Client: The target is a UrcA family protein from Thiocapsa.

Target sequence: MHPRTALMGLVFLAVAPMSNADGLGQPITVEIVNPGFDERMIEVVDNICREVVVSATLAAESSVRAHVCTRGMGKGDVTIRNTLTGAQQRHADIIGDARLTAP

Starting nanobody: EVQLLESGGGEVQPGGSLRLSCAASGFRLWMAVMSWYRQAPGKQREWVSTIDVFDTALYAESVKGRFTISRDNAKNTLYLQMSSLRAEDTAVYYCAKAKYQVLSTEEEDYEYWGQGTLVTVKP

Structure prediction before any mutation:
């Protein structure tokens, strides 16, 4: 009997975060970063709680933070819009705090 | 429907303390930048204190060291603990919810306001 032949057949089930009373998970922080040299006018939309949580001019090489809702599994869903160019990016299924680039 | 309901005002002697409460409904307090404002008779409404979603607190110079803004997200309630009260603190106190999660002391950035609670500090 060789000790190297033991196979771990157990699947560890992740413990899901407890939902609060409205079916939401714990809030997470998103940080929106402008790494460029020009200011960007942005909106951050929380797609779960259906709110615009940020509407701001984001200076060059700066960032802004916001709290956003998650679903009961702790996943966030946000859209970041550049309100001058119309560019936007949706970030679905965010797990934990996140740093996201302004479009 | 968003509502903000202030309470806890009343008459107090100079040097006394009061705690104001602002019960919020229709939104989640933990997602909001919140402020206290006050308006003394015959004066413009003035900013008192702001708390952001990360619990960073700001205070007007006239109240710094005497007032403390805080909140209880489980009760969806904002507080203003006032101590060392002075006659010039006599005013109607309002809580207000900002439009966005960006810090501001400008009234135009606040979209919902309570009815106010009167604080009277006797001379």
């Amino acid at each position: 009997m060789h000790p190297r032949t033991a196979l771990m057949g157990l699947v560890f089930l992740a413990v899901a975060p407890m939902s609060n009373a409205d079916g939401l998970g714990q809030p997470i922080t998103v940080e929106i970063v402008n790494p460029g040299f020009d200011e960007r006018m942005i909106e951050v939309v929380d797609n779960i709680c259906r709110e615009v949580v940020v509407s701001a001019t984001l200076a060059a090489e700066s960032s802004v933070r916001a709290h956003v809702c998650t679903r009961g599994m702790g996943k966030g869903d946000v859209t970041i819009r550049n309100t001058l160019t119309g560019a936007q990016q949706r970030h679905a299924d965010i797990i934990g705090d996140a740093r996201l680039t302004a479009p | 429907e968003v509502q903000l309901l202030e309470s806890g005002g009343g008459e107090v002697q100079p040097g006394g303390s009061l705690r104001l409460s602002c019960a919020a409904s229709g939104f989640r307090l933990w997602m909001a930048v919140m402020s206290w404002y006050r308006q003394a008779p015959g004066k413009q409404r003035e900013w008192v204190s702001t708390i952001d979603v990360f619990d960073t607190a700001l205070y007007a110079e006239s109240v710094k060291g005497r007032f403390t803004i805080s909140r209880d997200n489980a009760k969806n309630t904002l507080y203003l603990q006032m101590s060392s009260l002075r006659a010039e603190d006599t005013a109607v106190y309002y809580c207000a919810k900002a439009k966005y999660q960006v810090l501001s002391t400008e009234e135009e950035d606040y979209e919902y306001w309570g009815q106010g609670t009167l604080v009277t500090v006797k001379p």

Consultant: All structures and outcomes here are computed predictions, with no binding measurements behind them.

Client: Does the binder's Phe54Gln variant outperform the starting design?

Consultant: No, it is predicted to underperform. Phe54, in CDR2, rests against the target's Thr29, Arg65, Ala66 and His67. With glutamine, no reliable binding pose emerges, perhaps because a flexible amide cannot replace the ring's broad face. The start remains the parent, the design each new variant is built on.

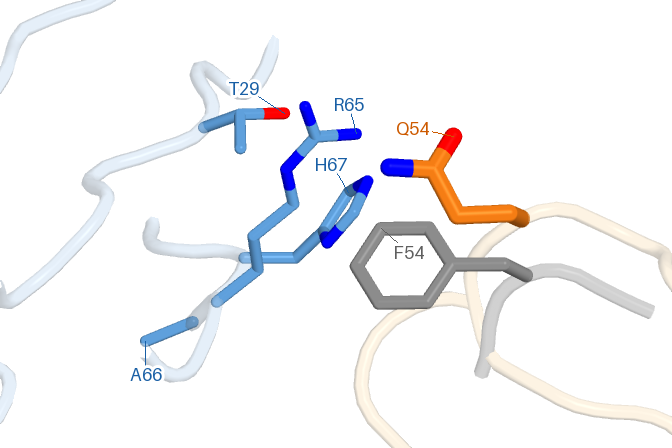
Phe54Gln, with the old side chain gray, the new one orange, and target Thr29, Arg65, Ala66 and His67 blue. Here and below, any dashes link polar atoms that lie close in one sampled model; the text follows the consensus of the predictions, so the two can differ.

Client: Might Tyr100Lys bind more poorly?

Consultant: Yes, poorer binding is expected. Tyr100, in CDR3, lies along the target strand from Val52 to Ser55, and lysine leaves the binder's placement uncertain. A charge may be unwelcome beside three valines.

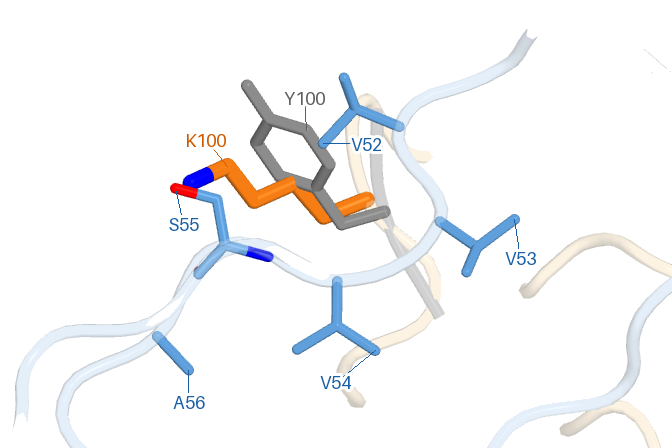
Tyr100Lys overlaid on the parent's pose, beside target Val52 through Ala56.

Client: I'm thinking about Phe54Met. Worth it?

Consultant: Probably not; binding is predicted to fall. Methionine keeps the position hydrophobic, yet the fit against target Thr29 and Arg65 through His67 gives way to an uncertain pose. Shape seems to matter too.

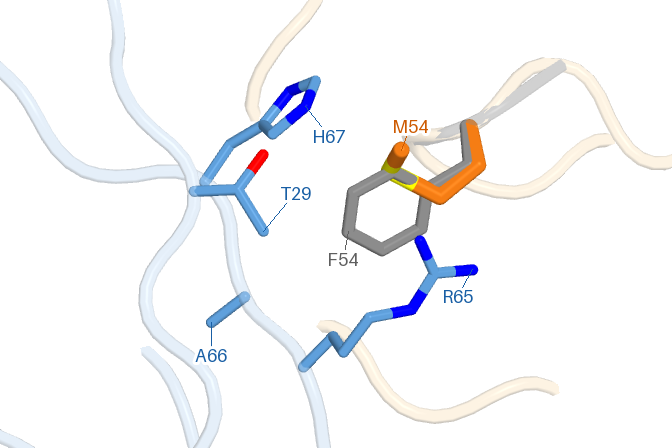
Phe54Met overlaid on the parent's pose, near target Thr29 and Arg65 through His67.

Client: Weaker or stronger with Phe54Tyr + Gln101Tyr?

Consultant: Weaker, by prediction, with no dependable pose. In the parent, CDR3's Gln101 pairs backbone to backbone with target Val53, touches Val53 and Ala66, and hydrogen-bonds to the His67 backbone. A ring might not fit there, or the added hydroxyl at 54 might interfere; the effects can't be separated.

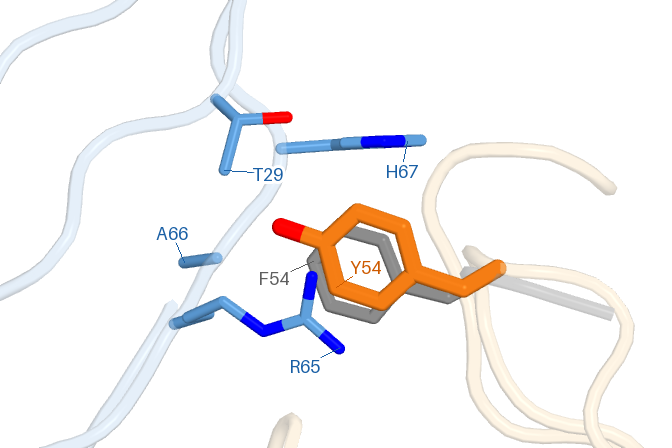
Phe54Tyr overlaid on the parent's pose, near target Thr29 and Arg65 through His67.

Client: Is it fair to say Phe54Asp beats the parent?

Consultant: No, predicted binding is worse, and the pose is unresolved. Target Arg65 might look like a partner for aspartate, but a short acid apparently cannot make up for the ring's packing.

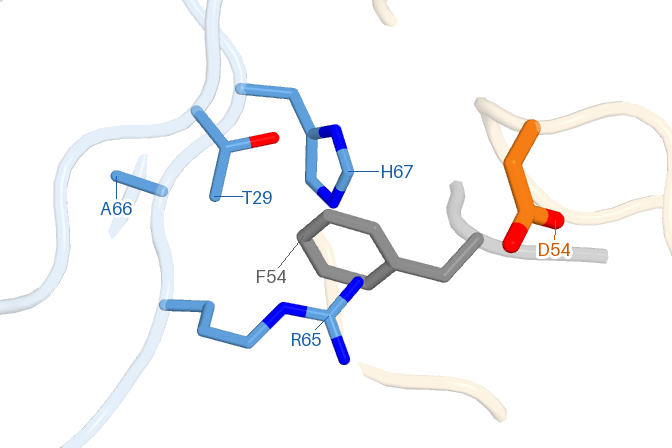
Phe54Asp beside target Thr29 and Arg65 through His67.

Client: Would you expect Val53Ile to weaken binding?

Consultant: Yes, that is the prediction. The binder's Val53, in CDR2, sits against target His67, while isoleucine yields no trustworthy placement. With only one carbon added, this suggests little spare room.

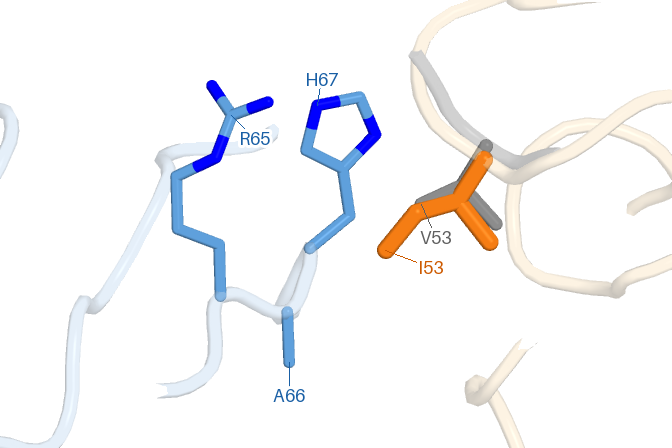
Val53Ile overlaid on the parent's pose, near target Arg65 through His67.

Client: Is Tyr100Phe worth making?

Consultant: Not for binding; no real change is expected. Phenylalanine covers the same target stretch, Val52 to Ser55, so the hydroxyl looks dispensable. Binder Gln101 gains packing against target His67, while binder Trp30 and Met31 lose touch with Val68 and Cys49, respectively. The parent stays.

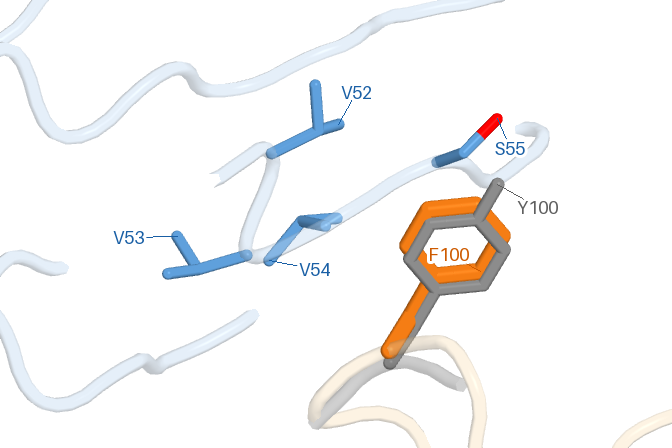
Tyr100Phe beside target Val52 through Ser55.

Client: Ala98Lys + Tyr100Asn: weaker or stronger?

Consultant: Neither, as modelled, so the pair isn't kept. CDR3 position 98 makes no lasting contact either way. Asn100 touches only target Val53, while binder Val102 picks up target Val54, possibly compensating. At least in this combination, position 100 can do without a ring.

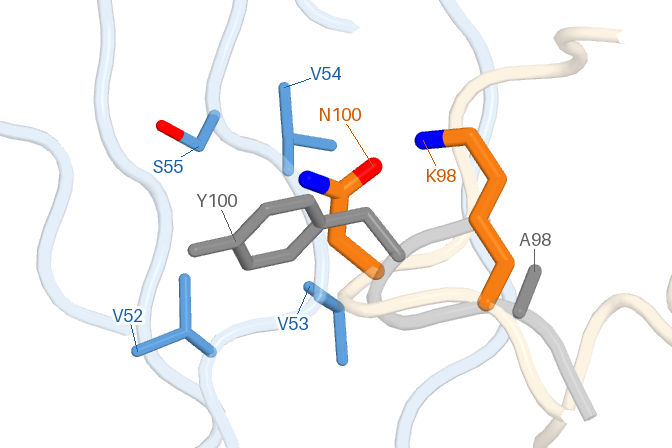
Ala98Lys + Tyr100Asn with target Val52 through Ser55.

Client: Does Met31Lys outperform the parent?

Consultant: Yes, it is predicted to bind better. Met31, in CDR1, leans on target Cys49 and Cys69. Lysine keeps the Cys69 contact, lies against Glu51 and forms salt bridges with Asp46 and Glu51. Its hydrocarbon stem likely stands in for methionine while its positive tip reaches the acids. Binder Gln101 also gains packing against His67. This becomes the parent.

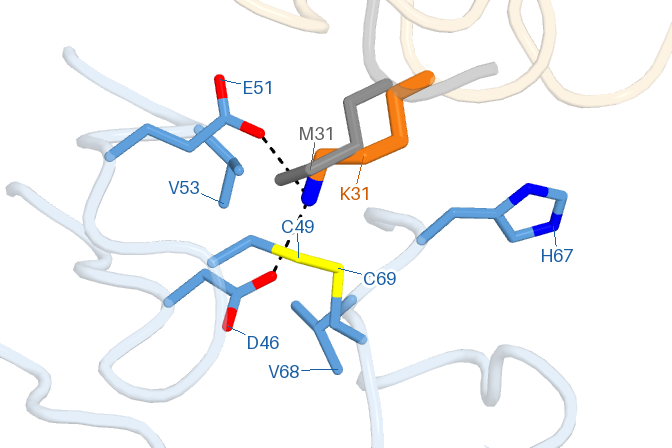
Met31Lys among target residues including Asp46, Cys49, Glu51 and Cys69.

Client: Might Lys31Val bind less well?

Consultant: Yes, far poorer binding is expected, and no convincing pose remains. Short, uncharged valine cannot form salt bridges with target Asp46 and Glu51, which probably contributes to the drop.

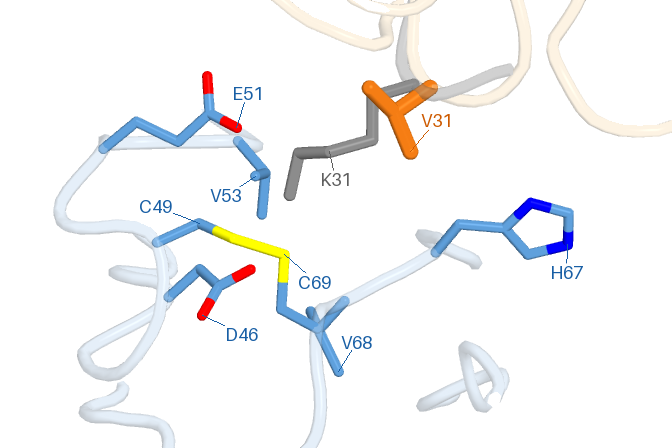
Lys31Val overlaid on the parent's pose, near target Asp46, Glu51 and Cys69.

Client: What about Trp30Val + Phe54Glu? Worthwhile?

Consultant: Probably not; predicted binding falls sharply, and the pose becomes uncertain. The parent's Trp30, in CDR1, covers target Pro27, His67 and Cys69, so this variant removes both aromatic side chains flanking His67. Each mutation's share is unknown.

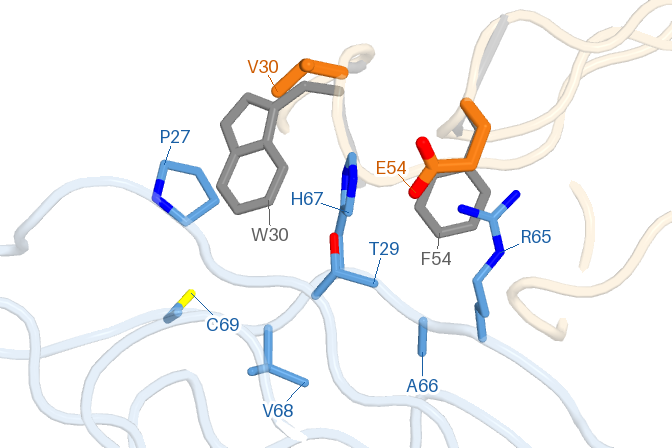
Trp30Val + Phe54Glu overlaid on the parent's pose, near target Pro27, Thr29 and Arg65 through Cys69.

Client: Weaker or stronger with Val102Leu + Tyr110Phe?

Consultant: Stronger, by prediction, and both CDR3 mutations join the parent. Val102 only grazes target Val54, Ser55 and Ala56, whereas the longer leucine settles against Ala56. Position 110 has no consistent contact before or after. Leucine's hydrophobic reach is a plausible explanation, but neither mutation is tested alone.

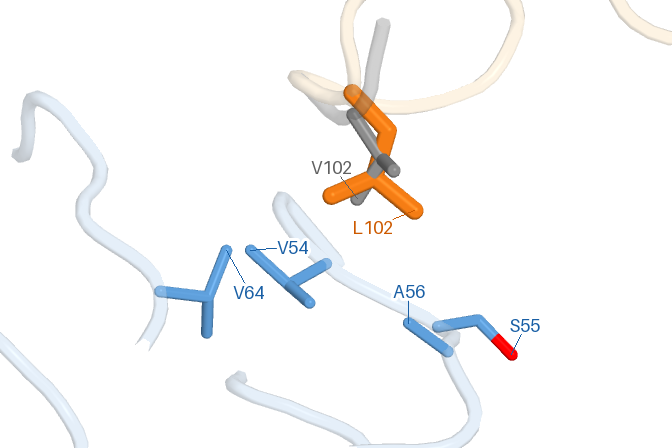
Val102Leu beside target Val54, Ser55, Ala56 and Val64.

Client: Would you say Trp30Ile + Lys31Thr improves on the parent?

Consultant: No, it is predicted to do far worse. Both new residues touch target Pro27, but the salt bridges to Asp46 and Glu51 disappear, along with tryptophan's packing over His67 through Cys69. Binder Leu102 also loses Ala56. New hydrogen bonds, from the Ile30 backbone to target His67 and from binder Arg28 to the target's Gly25 backbone, apparently don't compensate.

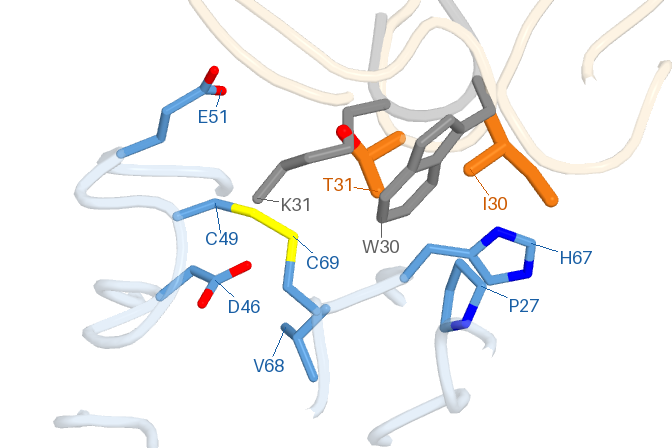
Trp30Ile + Lys31Thr near target Pro27, Asp46, Glu51 and His67 through Cys69.

Client: Could Val53Leu bind more poorly?

Consultant: Yes, much poorer binding is expected. Leucine still touches target His67, and the binder's Trp30 backbone gains a hydrogen bond to that residue, but Phe54 loses target Ala66. The extra bulk may shift the neighbouring ring.

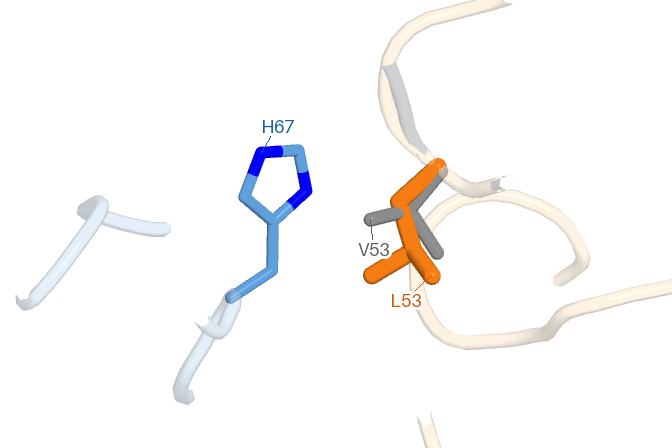
Val53Leu beside target His67, with the parent overlaid on the variant's pose.

Client: I'm considering Phe54Leu. Worth it?

Consultant: Probably not; a large loss is predicted. Leucine merely brushes target Arg65 and His67, giving up Thr29 and Ala66, and binder Gln101 loses Ala66 too. As with methionine, a hydrophobic chain seems a poor substitute for a flat ring.

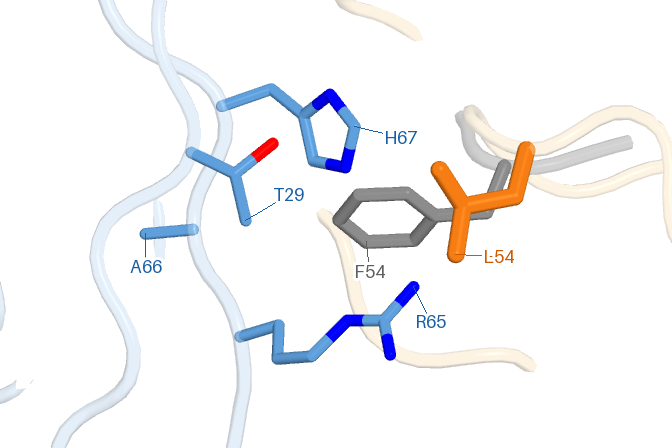
Phe54Leu beside target Thr29 and Arg65 through His67.

Client: Is the binder weaker or stronger with Arg28Pro?

Consultant: Weaker, as computed. Arg28, in CDR1, forms a salt bridge with target Asp22, while proline makes no stable contact. Losing the charge pair is a likely cause, though proline may also constrain the loop.

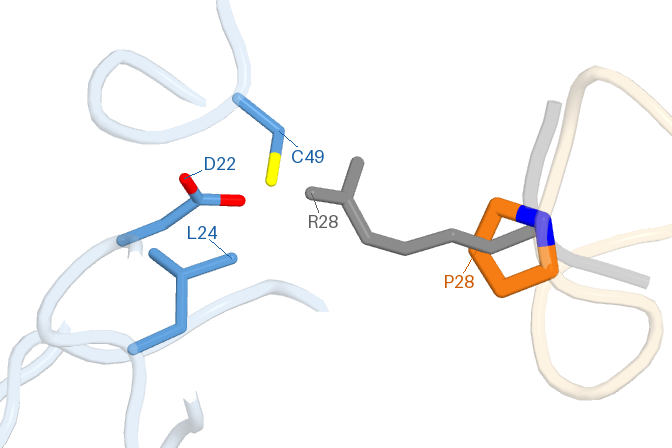
Arg28Pro near target Asp22, Leu24 and Cys49.

Client: Does Val53Leu + Leu102Ile outperform the parent?

Consultant: No, predicted binding is far worse. The two positions still touch target His67 and Ala56, respectively. Binder Trp30 gains a backbone hydrogen bond to His67 but loses Cys69, Lys31 loses its packing against Glu51, and Phe54 loses Ala66. Val53Leu alone is already very costly, so this says little about Ile102.

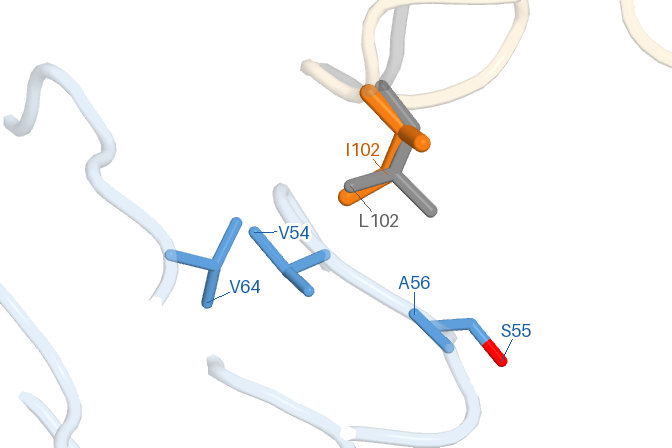
Leu102Ile beside target Val54, Ser55, Ala56 and Val64.

Client: Might Gln101Trp reduce binding?

Consultant: Yes, a steep decline is expected. The parent's Gln101 nestles against target Val53, Ala66 and His67 and hydrogen-bonds to the backbones of Val53 and His67. With tryptophan, the binder can no longer be placed with confidence. The double ring is probably too bulky for a spot that suits a slim amide.

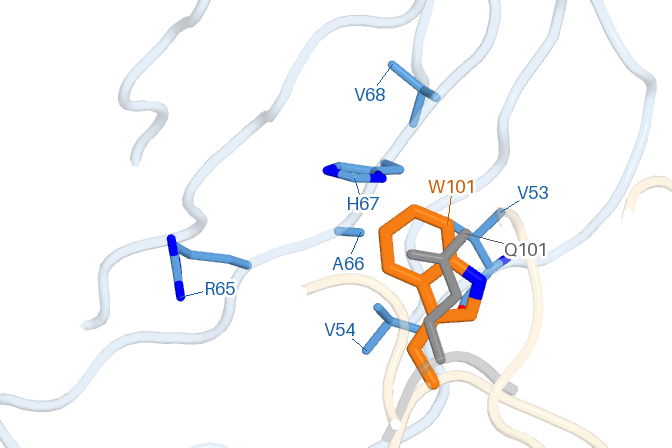
Gln101Trp overlaid on the parent's pose, near target Val53, Val54 and Arg65 through Val68.

Client: How about Leu29Phe? Worth trying?

Consultant: Probably, yes. A gain in binding is predicted, and the mutation is kept. Neither residue at this CDR1 position makes sustained target contact, although neighbouring Arg28 now touches target Cys49. The ring might reshape the loop from within, but the contacts don't establish the cause.

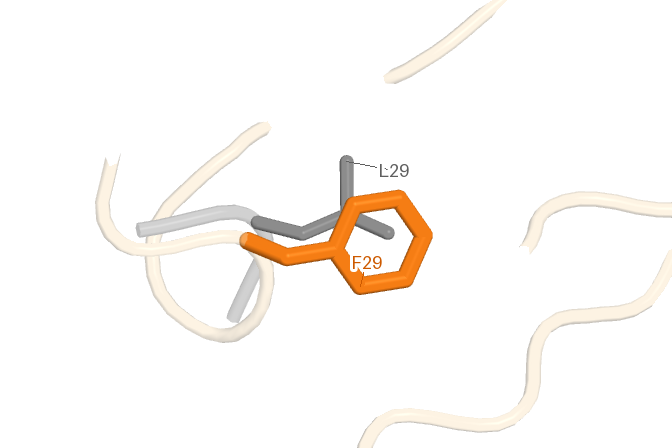
Leu29Phe, with no target residue close enough to be drawn.

Client: Which design is best overall?

Consultant: The one carrying Leu29Phe + Met31Lys + Val102Leu + Tyr110Phe. It is predicted to bind far better than the start, with a confidently modelled interface.

Its sequence: EVQLLESGGGEVQPGGSLRLSCAASGFRFWKAVMSWYRQAPGKQREWVSTIDVFDTALYAESVKGRFTISRDNAKNTLYLQMSSLRAEDTAVYYCAKAKYQLLSTEEEDFEYWGQGTLVTVKP

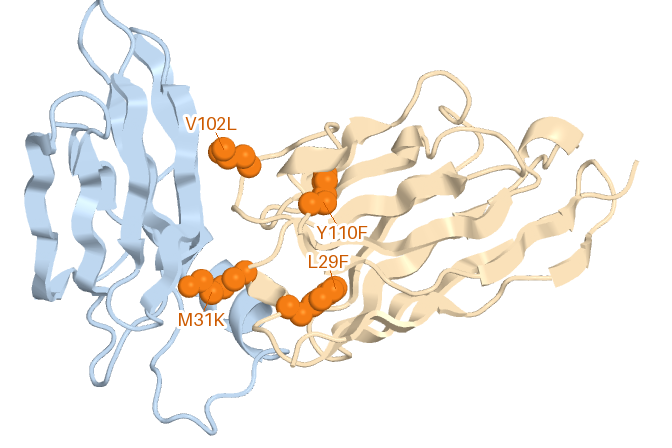
The final complex, with the target pale blue, the binder pale orange and side chains that differ from the start as orange spheres.

Client: So what does this target want from a binder?

Consultant: The predictions favor close packing around target His67 by the binder's Trp30, Val53, Phe54 and Gln101. Keep the phenyl ring at 54, where polar, acidic and aliphatic replacements all fare worse, and avoid enlarging Val53. Trp30 looks worth keeping, though it is only ever changed alongside another residue.

They also favor positive charges in CDR1: Lys31 for target Asp46 and Glu51, and Arg28 for Asp22. Avoid giving up those salt bridges. Phe29 appears to help indirectly.

In CDR3, they favor a slender, hydrogen-bonding glutamine at 101 over a bulky ring, and Leu102 against target Ala56, as tested together with Phe110. Position 100 is more forgiving, accepting tyrosine, phenylalanine or, alongside Lys98, asparagine, but lysine there is best avoided.